Engineer: The target is a SWIM-type domain-containing protein from Halovivax, possibly just one domain of it, and the binder is a nanobody.

Target sequence: MSATSPDNLGSCGDELAVRAATEAMIVVSKAPGMFDVYSGETAIYTVDLRQGACECPDAMYRGRECKHQIRVKQALGEESIPDGVRIDPTLARRHE

Starting nanobody: QVQLVETGGGLVQAGGSLRLSCAASGNIASLLLIGWFRQAPGKQRELVAAITSGGDTFYADSVKGRFTISRDNTKGSVYLQMNSLKPEDTAVYYCAADDYSIGGGLLSYWGRGTQVTVSS

Predicted complex (target, then binder):
Amino acid sequence: MSATSPDNLGSCGDELAVRAATEAMIVVSKAPGMFDVYSGETAIYTVDLRQGACECPDAMYRGRECKHQIRVKQALGEESIPDGVRIDPTLARRHE
Amino acid sequence: QVQLVETGGGLVQAGGSLRLSCAASGNIASLLLIGWFRQAPGKQRELVAAITSGGDTFYADSVKGRFTISRDNTKGSVYLQMNSLKPEDTAVYYCAADDYSIGGGLLSYWGRGTQVTVSS
Repeated sequence: MSATSPDNLGSCGDELAVRAATEAMIVVSKAPGMFDVYSGETAIYTVDLRQGACECPDAMYRGRECKHQIRVKQALGEESIPDGVRIDPTLARRHE
Repeated sequence: QVQLVETGGGLVQAGGSLRLSCAASGNIASLLLIGWFRQAPGKQRELVAAITSGGDTFYADSVKGRFTISRDNTKGSVYLQMNSLKPEDTAVYYCAADDYSIGGGLLSYWGRGTQVTVSS
């Protein structure tokens, strides 16, 4: 499954990257390679970048990368932040 | 390196108010995101409030309308005004900040905490 399609074919990667960058989330270091993501009003999900895992229902139910994992990578500078959208104010300001 | 020190905790009766302060040392002008967290005995740490360098704020539902986070850019301090306190607000309150050198958006520096106790 290619993440680089030039068409808007409903790639989950592109939509998730936009949601990851635009939705309100606060990322906190927990342990080496592990982070807590405070998402929405009540949710705290642990992300393990080494295992590519997240505790959120979407990651557990669908078995694929979720917006929380992408947000952590964006905060670390390991994933690009989409252009042309209003970025969540709590995401890194150093990415221009 | 950023060092964070919380002050303003104490014992207060339900319905009362406290104002917590977070003072940062070092390169405070580089702090992009500062947050308050709390942890009660036997419970997980939870986010209470956060503020960006641009003044955008975030609050947990349990504290909306009662707590106000603010930032004094001239002093480099962040405050948490806590009104209408309830016994369930009893916890150690921690200030946390991002590391400007890593790119921001990741809270990685923590203070040692200040105790808030709300008696019924």

Where is the site?

Analyst: It spans strands that include the target's Ile26, Val28 and Tyr38, a helix carrying Ala75 and Leu76, and a loop from Asp88 to His95. Numbering is sequential along each chain, with no antibody scheme. Every structure and binding effect here is calculated, not measured.

Engineer: What does L106A do? The binder's Leu106, in CDR3, rests against the target's Val27, Val28 and Phe35.

Analyst: The variant ties with the start in silico and is set aside. Alanine keeps Val27 and Phe35 but loses Val28, and the binder's Asp61 leaves the target's Glu41. The full leucine side chain seems dispensable.

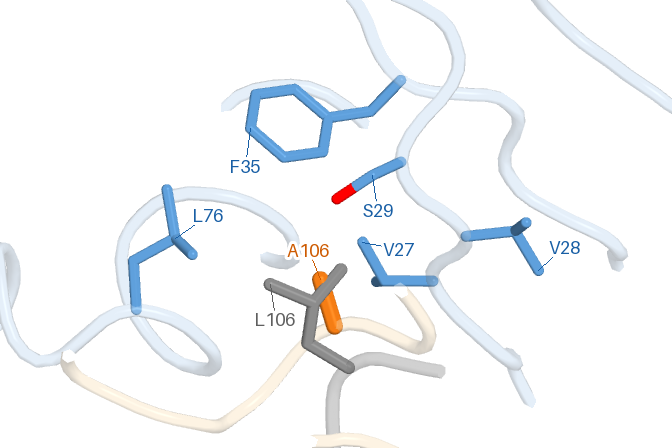
L106A near the target's Val27, Val28 and Phe35, with the old side chain gray, the new one orange and target residues blue. The close-ups each come from a single predicted structure, whose polar contacts are dashed; the description keeps to bonds found in a majority of the models.

Engineer: And I102K? That CDR3 isoleucine only grazes the target's Ala75.

Analyst: The calculation shows no real preference, so isoleucine stays. Lysine brushes Ala75 and Leu76, apparently finding no partner for its charge.

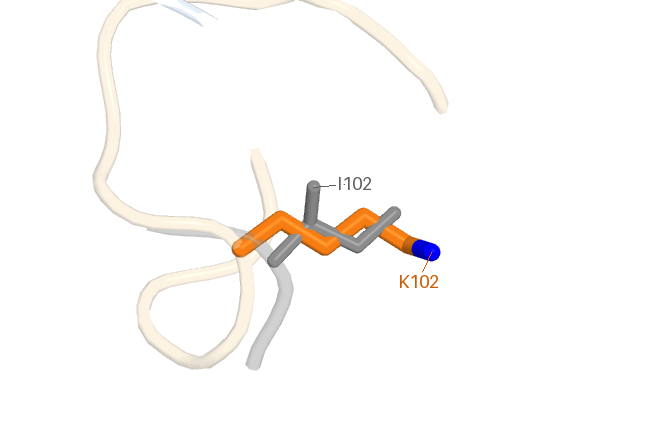
I102K, with no target residue close enough to be drawn.

Engineer: What about T52Y+G104W? Thr52 in CDR2 lies against the target's Pro89 and Thr90, while Gly104 in CDR3 skims Ala75 and Ala92.

Analyst: The pair is predicted to bind worse and is dropped. The variant cannot be placed reliably on the target. Either large ring might crowd the interface, but their effects cannot be separated.

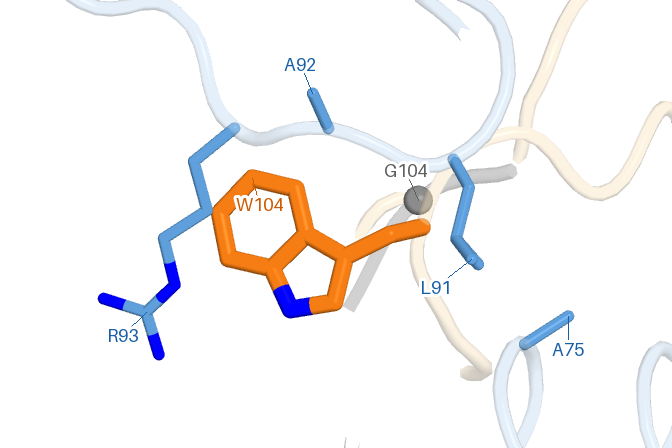
G104W with the target's Ala75, Leu91, Ala92 and Arg93.

Engineer: How does L33N fare? Leu33 in CDR1 contacts the target's Thr90.

Analyst: It is level by the score, and leucine remains. Asparagine makes only glancing contact with Thr90 and Arg93, suggesting that hydrophobic packing here contributes little.

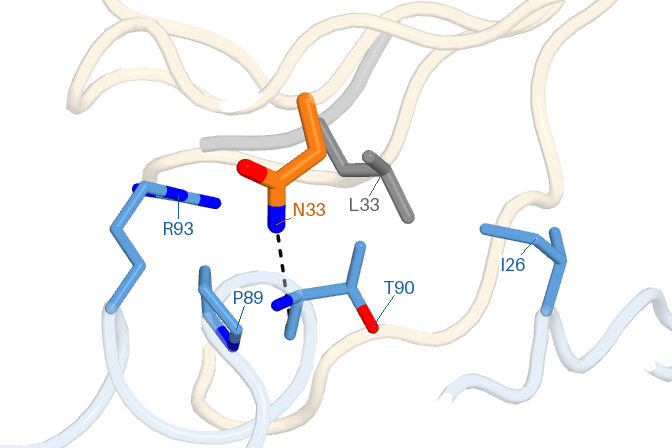
L33N beside the target's Thr90 and Arg93.

Engineer: What happens with L107F? Leu107 in CDR3 nestles against the target's Ile26 and Val28, and its backbone hydrogen-bonds to those of Val27 and Ser29.

Analyst: This variant underperforms in silico and is not kept. Its binding geometry is uncertain. Phenylalanine is still hydrophobic, so its rigid ring may simply be a poor fit where the backbones pair.

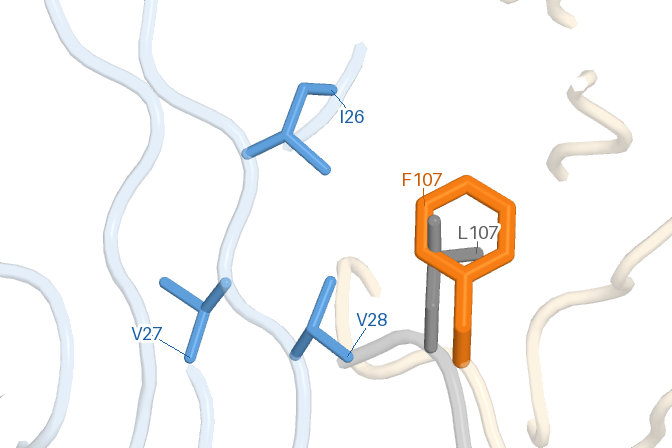
L107F against the target's Ile26, Val27 and Val28.

Engineer: And L32Y? Leu32 in CDR1 has no consistent contact with the target.

Analyst: The calculation favors it, making it the running best. Tyrosine hydrogen-bonds to the backbone of the target's Pro89 and lies against Pro89, Thr90 and Ala92. The binder's Gln44, Tyr100 and Leu106 also gain contact with the target's Ile44, Ala92 and Leu76, respectively. A ring with a polar tip probably suits this loop, which offers both nonpolar surface and accessible backbone.

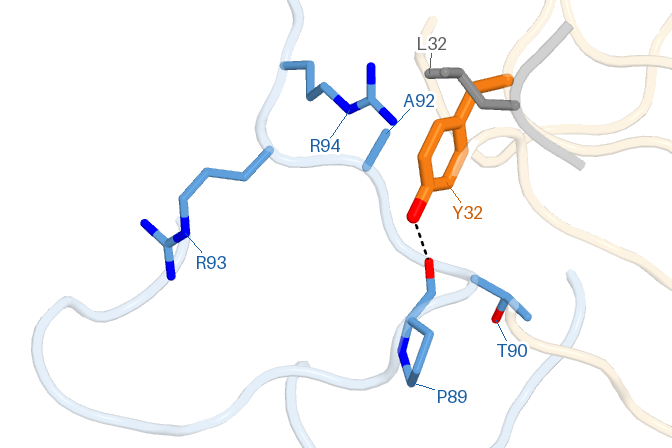
L32Y with the target's Pro89, Thr90 and Ala92.

Engineer: What of Y32K+T52Y? Tyr32 holds that loop, and Thr52 touches the target's Pro89.

Analyst: It is far inferior by the score, so the running best stands. No dependable binding arrangement emerges. Losing the ring at 32 could hurt, as could bulk at 52. Both variants containing T52Y fall behind, but neither isolates it.

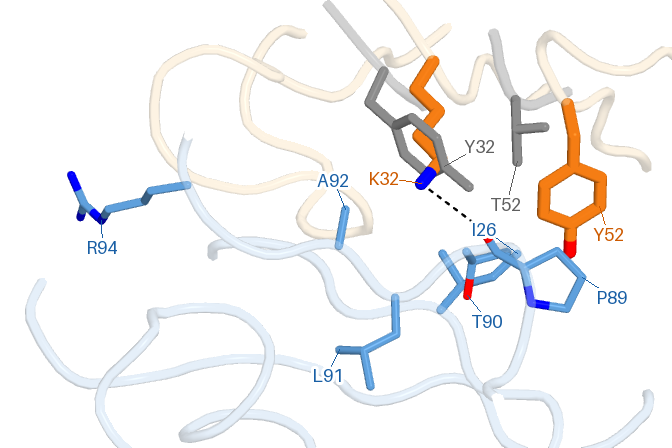
Y32K+T52Y near the target's Ile26, Pro89, Thr90 and Ala92.

Engineer: How about S53R+F58R? Neither of these CDR2 residues touches the target consistently.

Analyst: Together they outperform the running best in silico, and both are carried forward. Arg58 forms a salt bridge with the target's Asp88 and rests against Ala24 and Ile26, though the binder's Tyr32 loses its packing with Pro89. Arg53 finds no stable partner. Arginine's long stem and charged tip suit a nonpolar patch beside an acid, so Arg58 is the likelier contributor, although it is not tested alone.

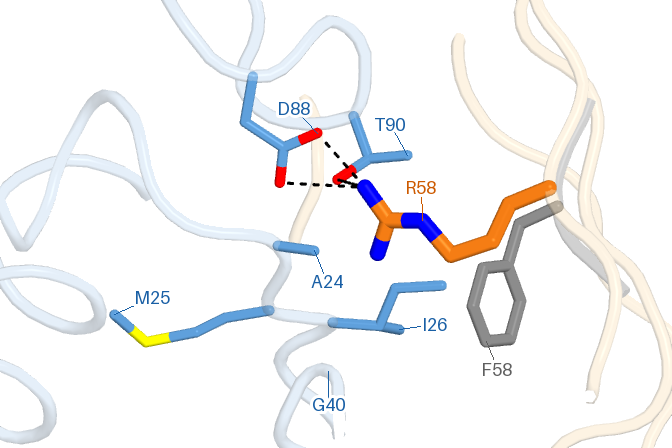
F58R with the target's Ala24, Ile26 and Asp88.

Engineer: What does G103N do? Gly103 in CDR3 lightly touches the target's Ala75 and Arg94.

Analyst: It is predicted to bind better and becomes the running best. Asparagine hydrogen-bonds to the backbones of the target's Gln74 and Arg94 and contacts Ala75 and Arg93. The binder's Gly104 also gains a backbone hydrogen bond with Ala92. A compact amide, able to donate and accept hydrogen bonds, plausibly bridges helix and loop.

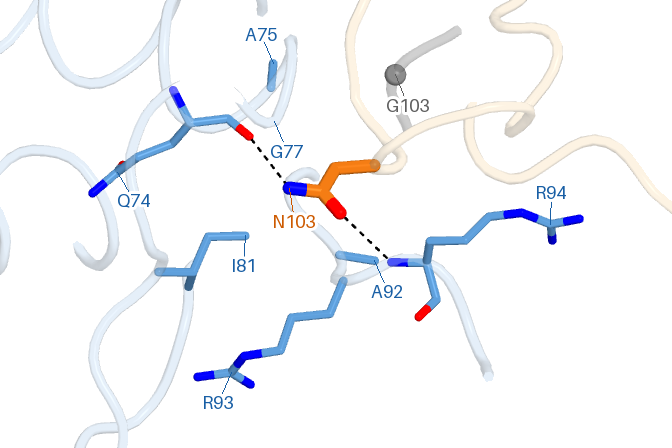
G103N among the target's Gln74, Ala75, Arg93 and Arg94.

Engineer: And Y32W? Tyr32 now bonds to the target's Pro89 backbone and contacts Thr90 and Ala92.

Analyst: Predicted binding is essentially unchanged, so tyrosine stays. Tryptophan retains the hydrogen bond and Ala92 but loses Thr90, while the binder's Leu33 picks up the target's Ile26. Either aromatic hydrogen-bond donor seems to serve.

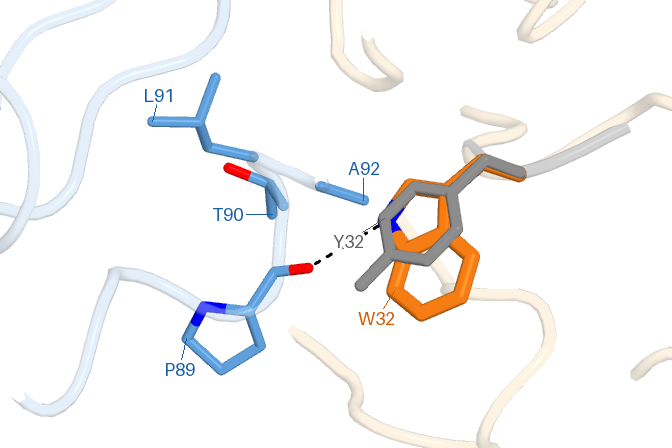
Y32W beside the target's Pro89, Thr90 and Ala92.

Engineer: What about G104R? Gly104 has that backbone bond with the target's Ala92.

Analyst: The calculation disfavors it, and glycine remains. Arginine contacts Ala75 and Ala92, the backbone bond switches to Ala75, and a positive charge lands near the target's Arg94. The binder's Asn103 loses its bonds to Gln74 and Arg94 and its contact with Ala75. Disturbing that neighbor may be the cost, perhaps compounded by repulsion.

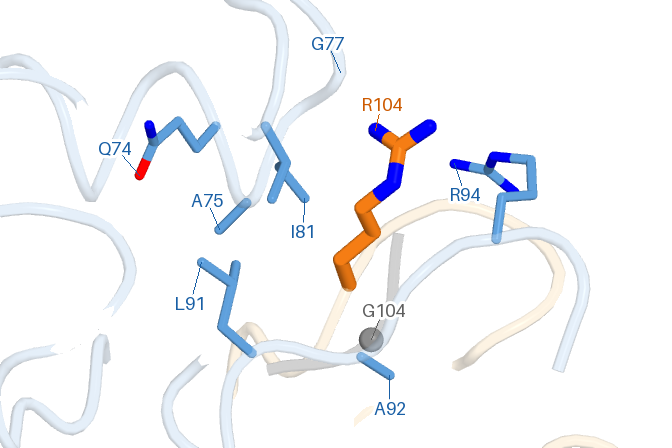
G104R with the target's Gln74, Ala75, Ala92 and Arg94.

Engineer: How does G105F+L106Y compare? Gly105 skims the target's Val27, Ala75 and Thr90, and Leu106 meets Val27, Phe35 and Leu76.

Analyst: It is inferior by the score and is discarded. Phe105 makes a backbone bond with Ala75 and touches Ala92, Tyr106 adds Ser29, and the binder's Leu107 gains a bond to Ser29. However, the binder's Tyr100 loses its hold on Ala92 and Arg93, and Asn103 its bond to Gln74. The added bulk may displace the rest of CDR3, though neither mutation can be singled out.

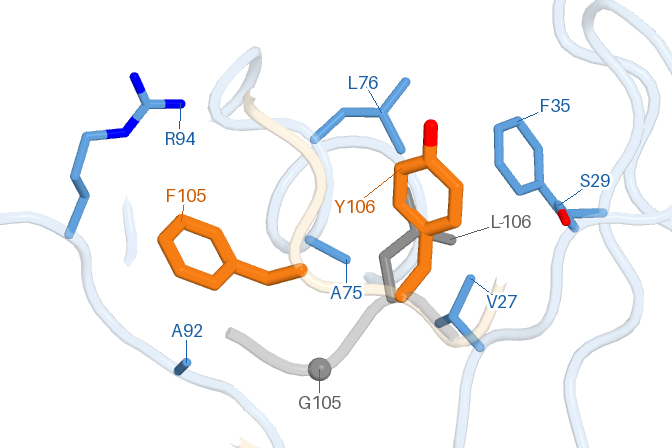
G105F+L106Y near the target's Val27, Phe35, Ala75 and Ala92.

Engineer: And R53Y+G104Y? Arg53 now just grazes the target's His95, and Gly104 bonds to Ala92.

Analyst: This pair underperforms in silico, so neither is kept. Tyr53 has no lasting contact. Tyr104 bonds to the Ala75 backbone and touches the target's Ala75, Gly77, Ala92 and Arg94, while Asn103 suffers the same losses as with G104R. That echo suggests bulk at 104 matters even without charge, though R53Y may contribute.

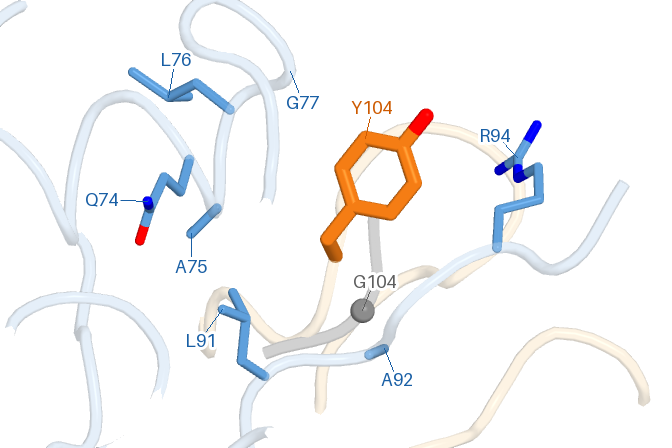
G104Y among the target's Ala75, Gly77, Ala92 and Arg94.

Engineer: What does L107N do? Leu107 still sits against the target's Ile26 and Val28, pairing backbones with Val27 and Ser29.

Analyst: It is predicted to bind far worse and is rejected. The nanobody shifts, and asparagine merely brushes Ser29. The binder's Ile34 reaches Ile26 and its Ser108 reaches Val28 and Ser29, but Tyr32 loses the target loop. Taken with L107F, this suggests the position needs both leucine's hydrophobicity and its shape.

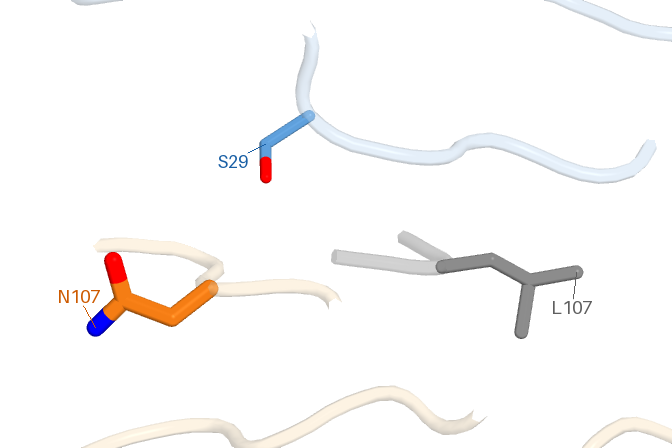
L107N near the target's Ser29, with the old binder laid onto the new pose.

Engineer: How about D56E? Asp56 in CDR2 touches the target's Pro89.

Analyst: The two are about equal by the score, so aspartate stays. Glutamate keeps the same charge and the same contact, and its extra length apparently reaches nothing useful.

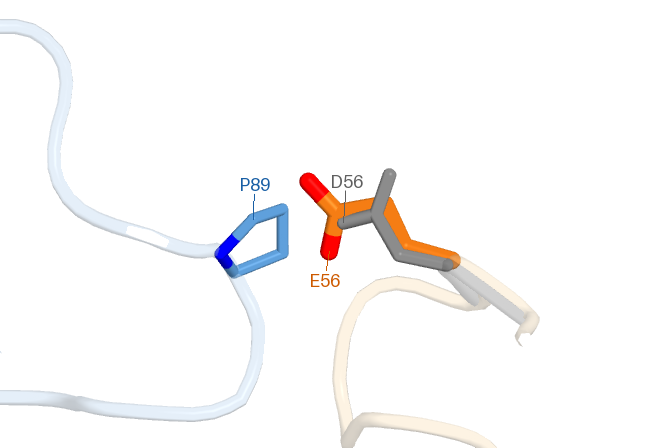
D56E beside the target's Pro89.

Engineer: And G104P+L106V? Gly104 bonds to the target's Ala92, and Leu106 contacts Val27, Phe35 and Leu76.

Analyst: The calculation finds them comparable to the running best, which stands. Proline, lacking a backbone NH, loses the Ala92 bond and touches Arg94. Valine keeps Val27 and Phe35 and trades Leu76 for Ser29 and Ala75. The binder's Asn103 loses Gln74 and Ala75, and Leu47 loses Tyr38. New bonds from Ile102 and Asn103 to the target's Arg94, plus Asn103 contact with Leu76, may compensate.

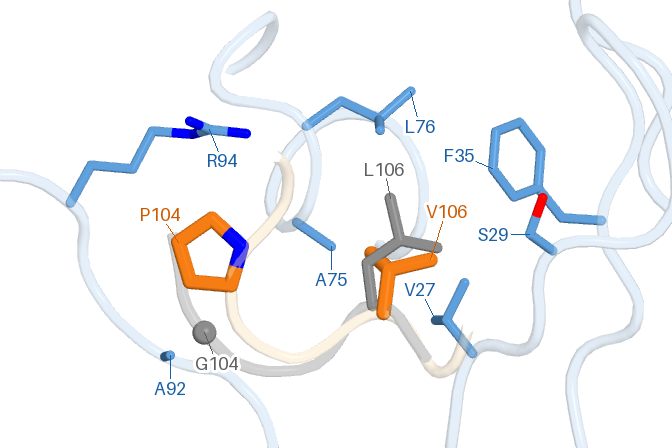
G104P+L106V with the target's Val27, Phe35, Ala92 and Arg94.

Engineer: What about G105D? Gly105 has only light contact with the target's Val27, Ala75 and Thr90.

Analyst: The calculation strongly disfavors it, so glycine stays. Aspartate only grazes Leu76. The binder's Tyr32, Phe37 and Leu47 lose Thr90, Val28 and Tyr38, respectively, although Leu33 gains Ile26 and Asp61 bonds to Glu41. A charge may be unwelcome in these mostly nonpolar surroundings, or CDR3 may need glycine's smallness and flexibility.

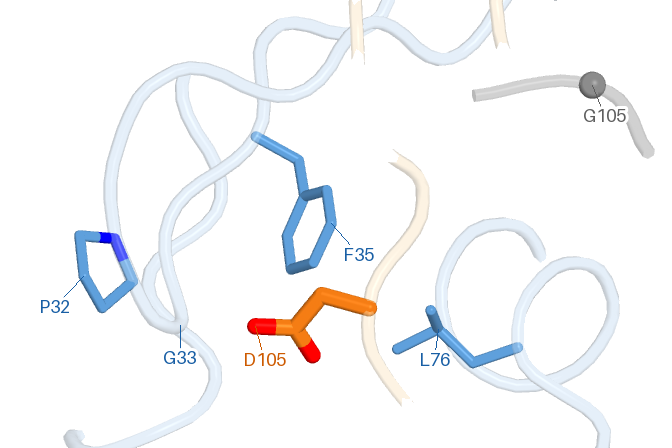
G105D near the target's Phe35 and Leu76, with the old binder laid onto the new pose.

Engineer: Which design comes out best overall?

Analyst: L32Y+S53R+F58R+G103N, which is predicted to bind far better than the start, with a confidently modelled interface.

Final sequence: QVQLVETGGGLVQAGGSLRLSCAASGNIASLYLIGWFRQAPGKQRELVAAITRGGDTRYADSVKGRFTISRDNTKGSVYLQMNSLKPEDTAVYYCAADDYSINGGLLSYWGRGTQVTVSS

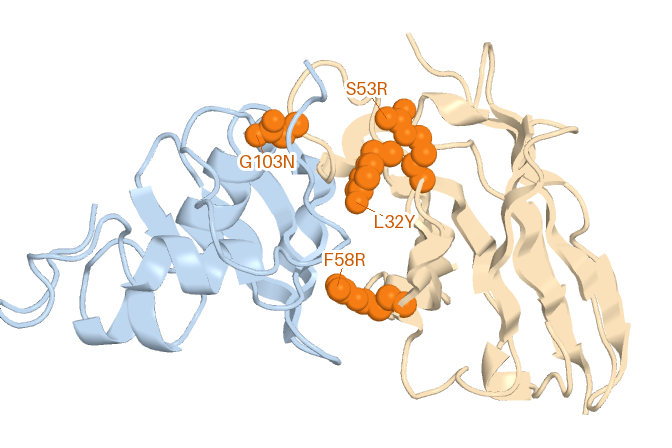
The final complex, with the target pale blue, the binder pale orange and side chains that differ from the start as orange spheres.

Engineer: So what does this target want from a binder?

Analyst: On the target's strands, the predictions favor leucine at binder position 107, against Ile26 and Val28 with its backbone paired. The framework's Phe37, Leu47 and Trp110 cover the same hydrophobic patch, though they are never varied.

Around that core, they favor an aromatic hydrogen-bond donor at 32 for the target's Pro89 backbone, asparagine at 103 between the target's helix and loop, and probably arginine at 58 facing the target's Asp88. Binder positions 33, 56 and 102 tolerate the substitutions tried, and 106 accepts smaller nonpolar residues.

The calculations argue for keeping glycine at 104 and 105, although proline at 104 is tolerated alongside L106V. They disfavor phenylalanine or asparagine at 107, large side chains at 104, aspartate at 105 and, less certainly, rings at 52, 105 or 106, where new contacts may come at the expense of existing ones.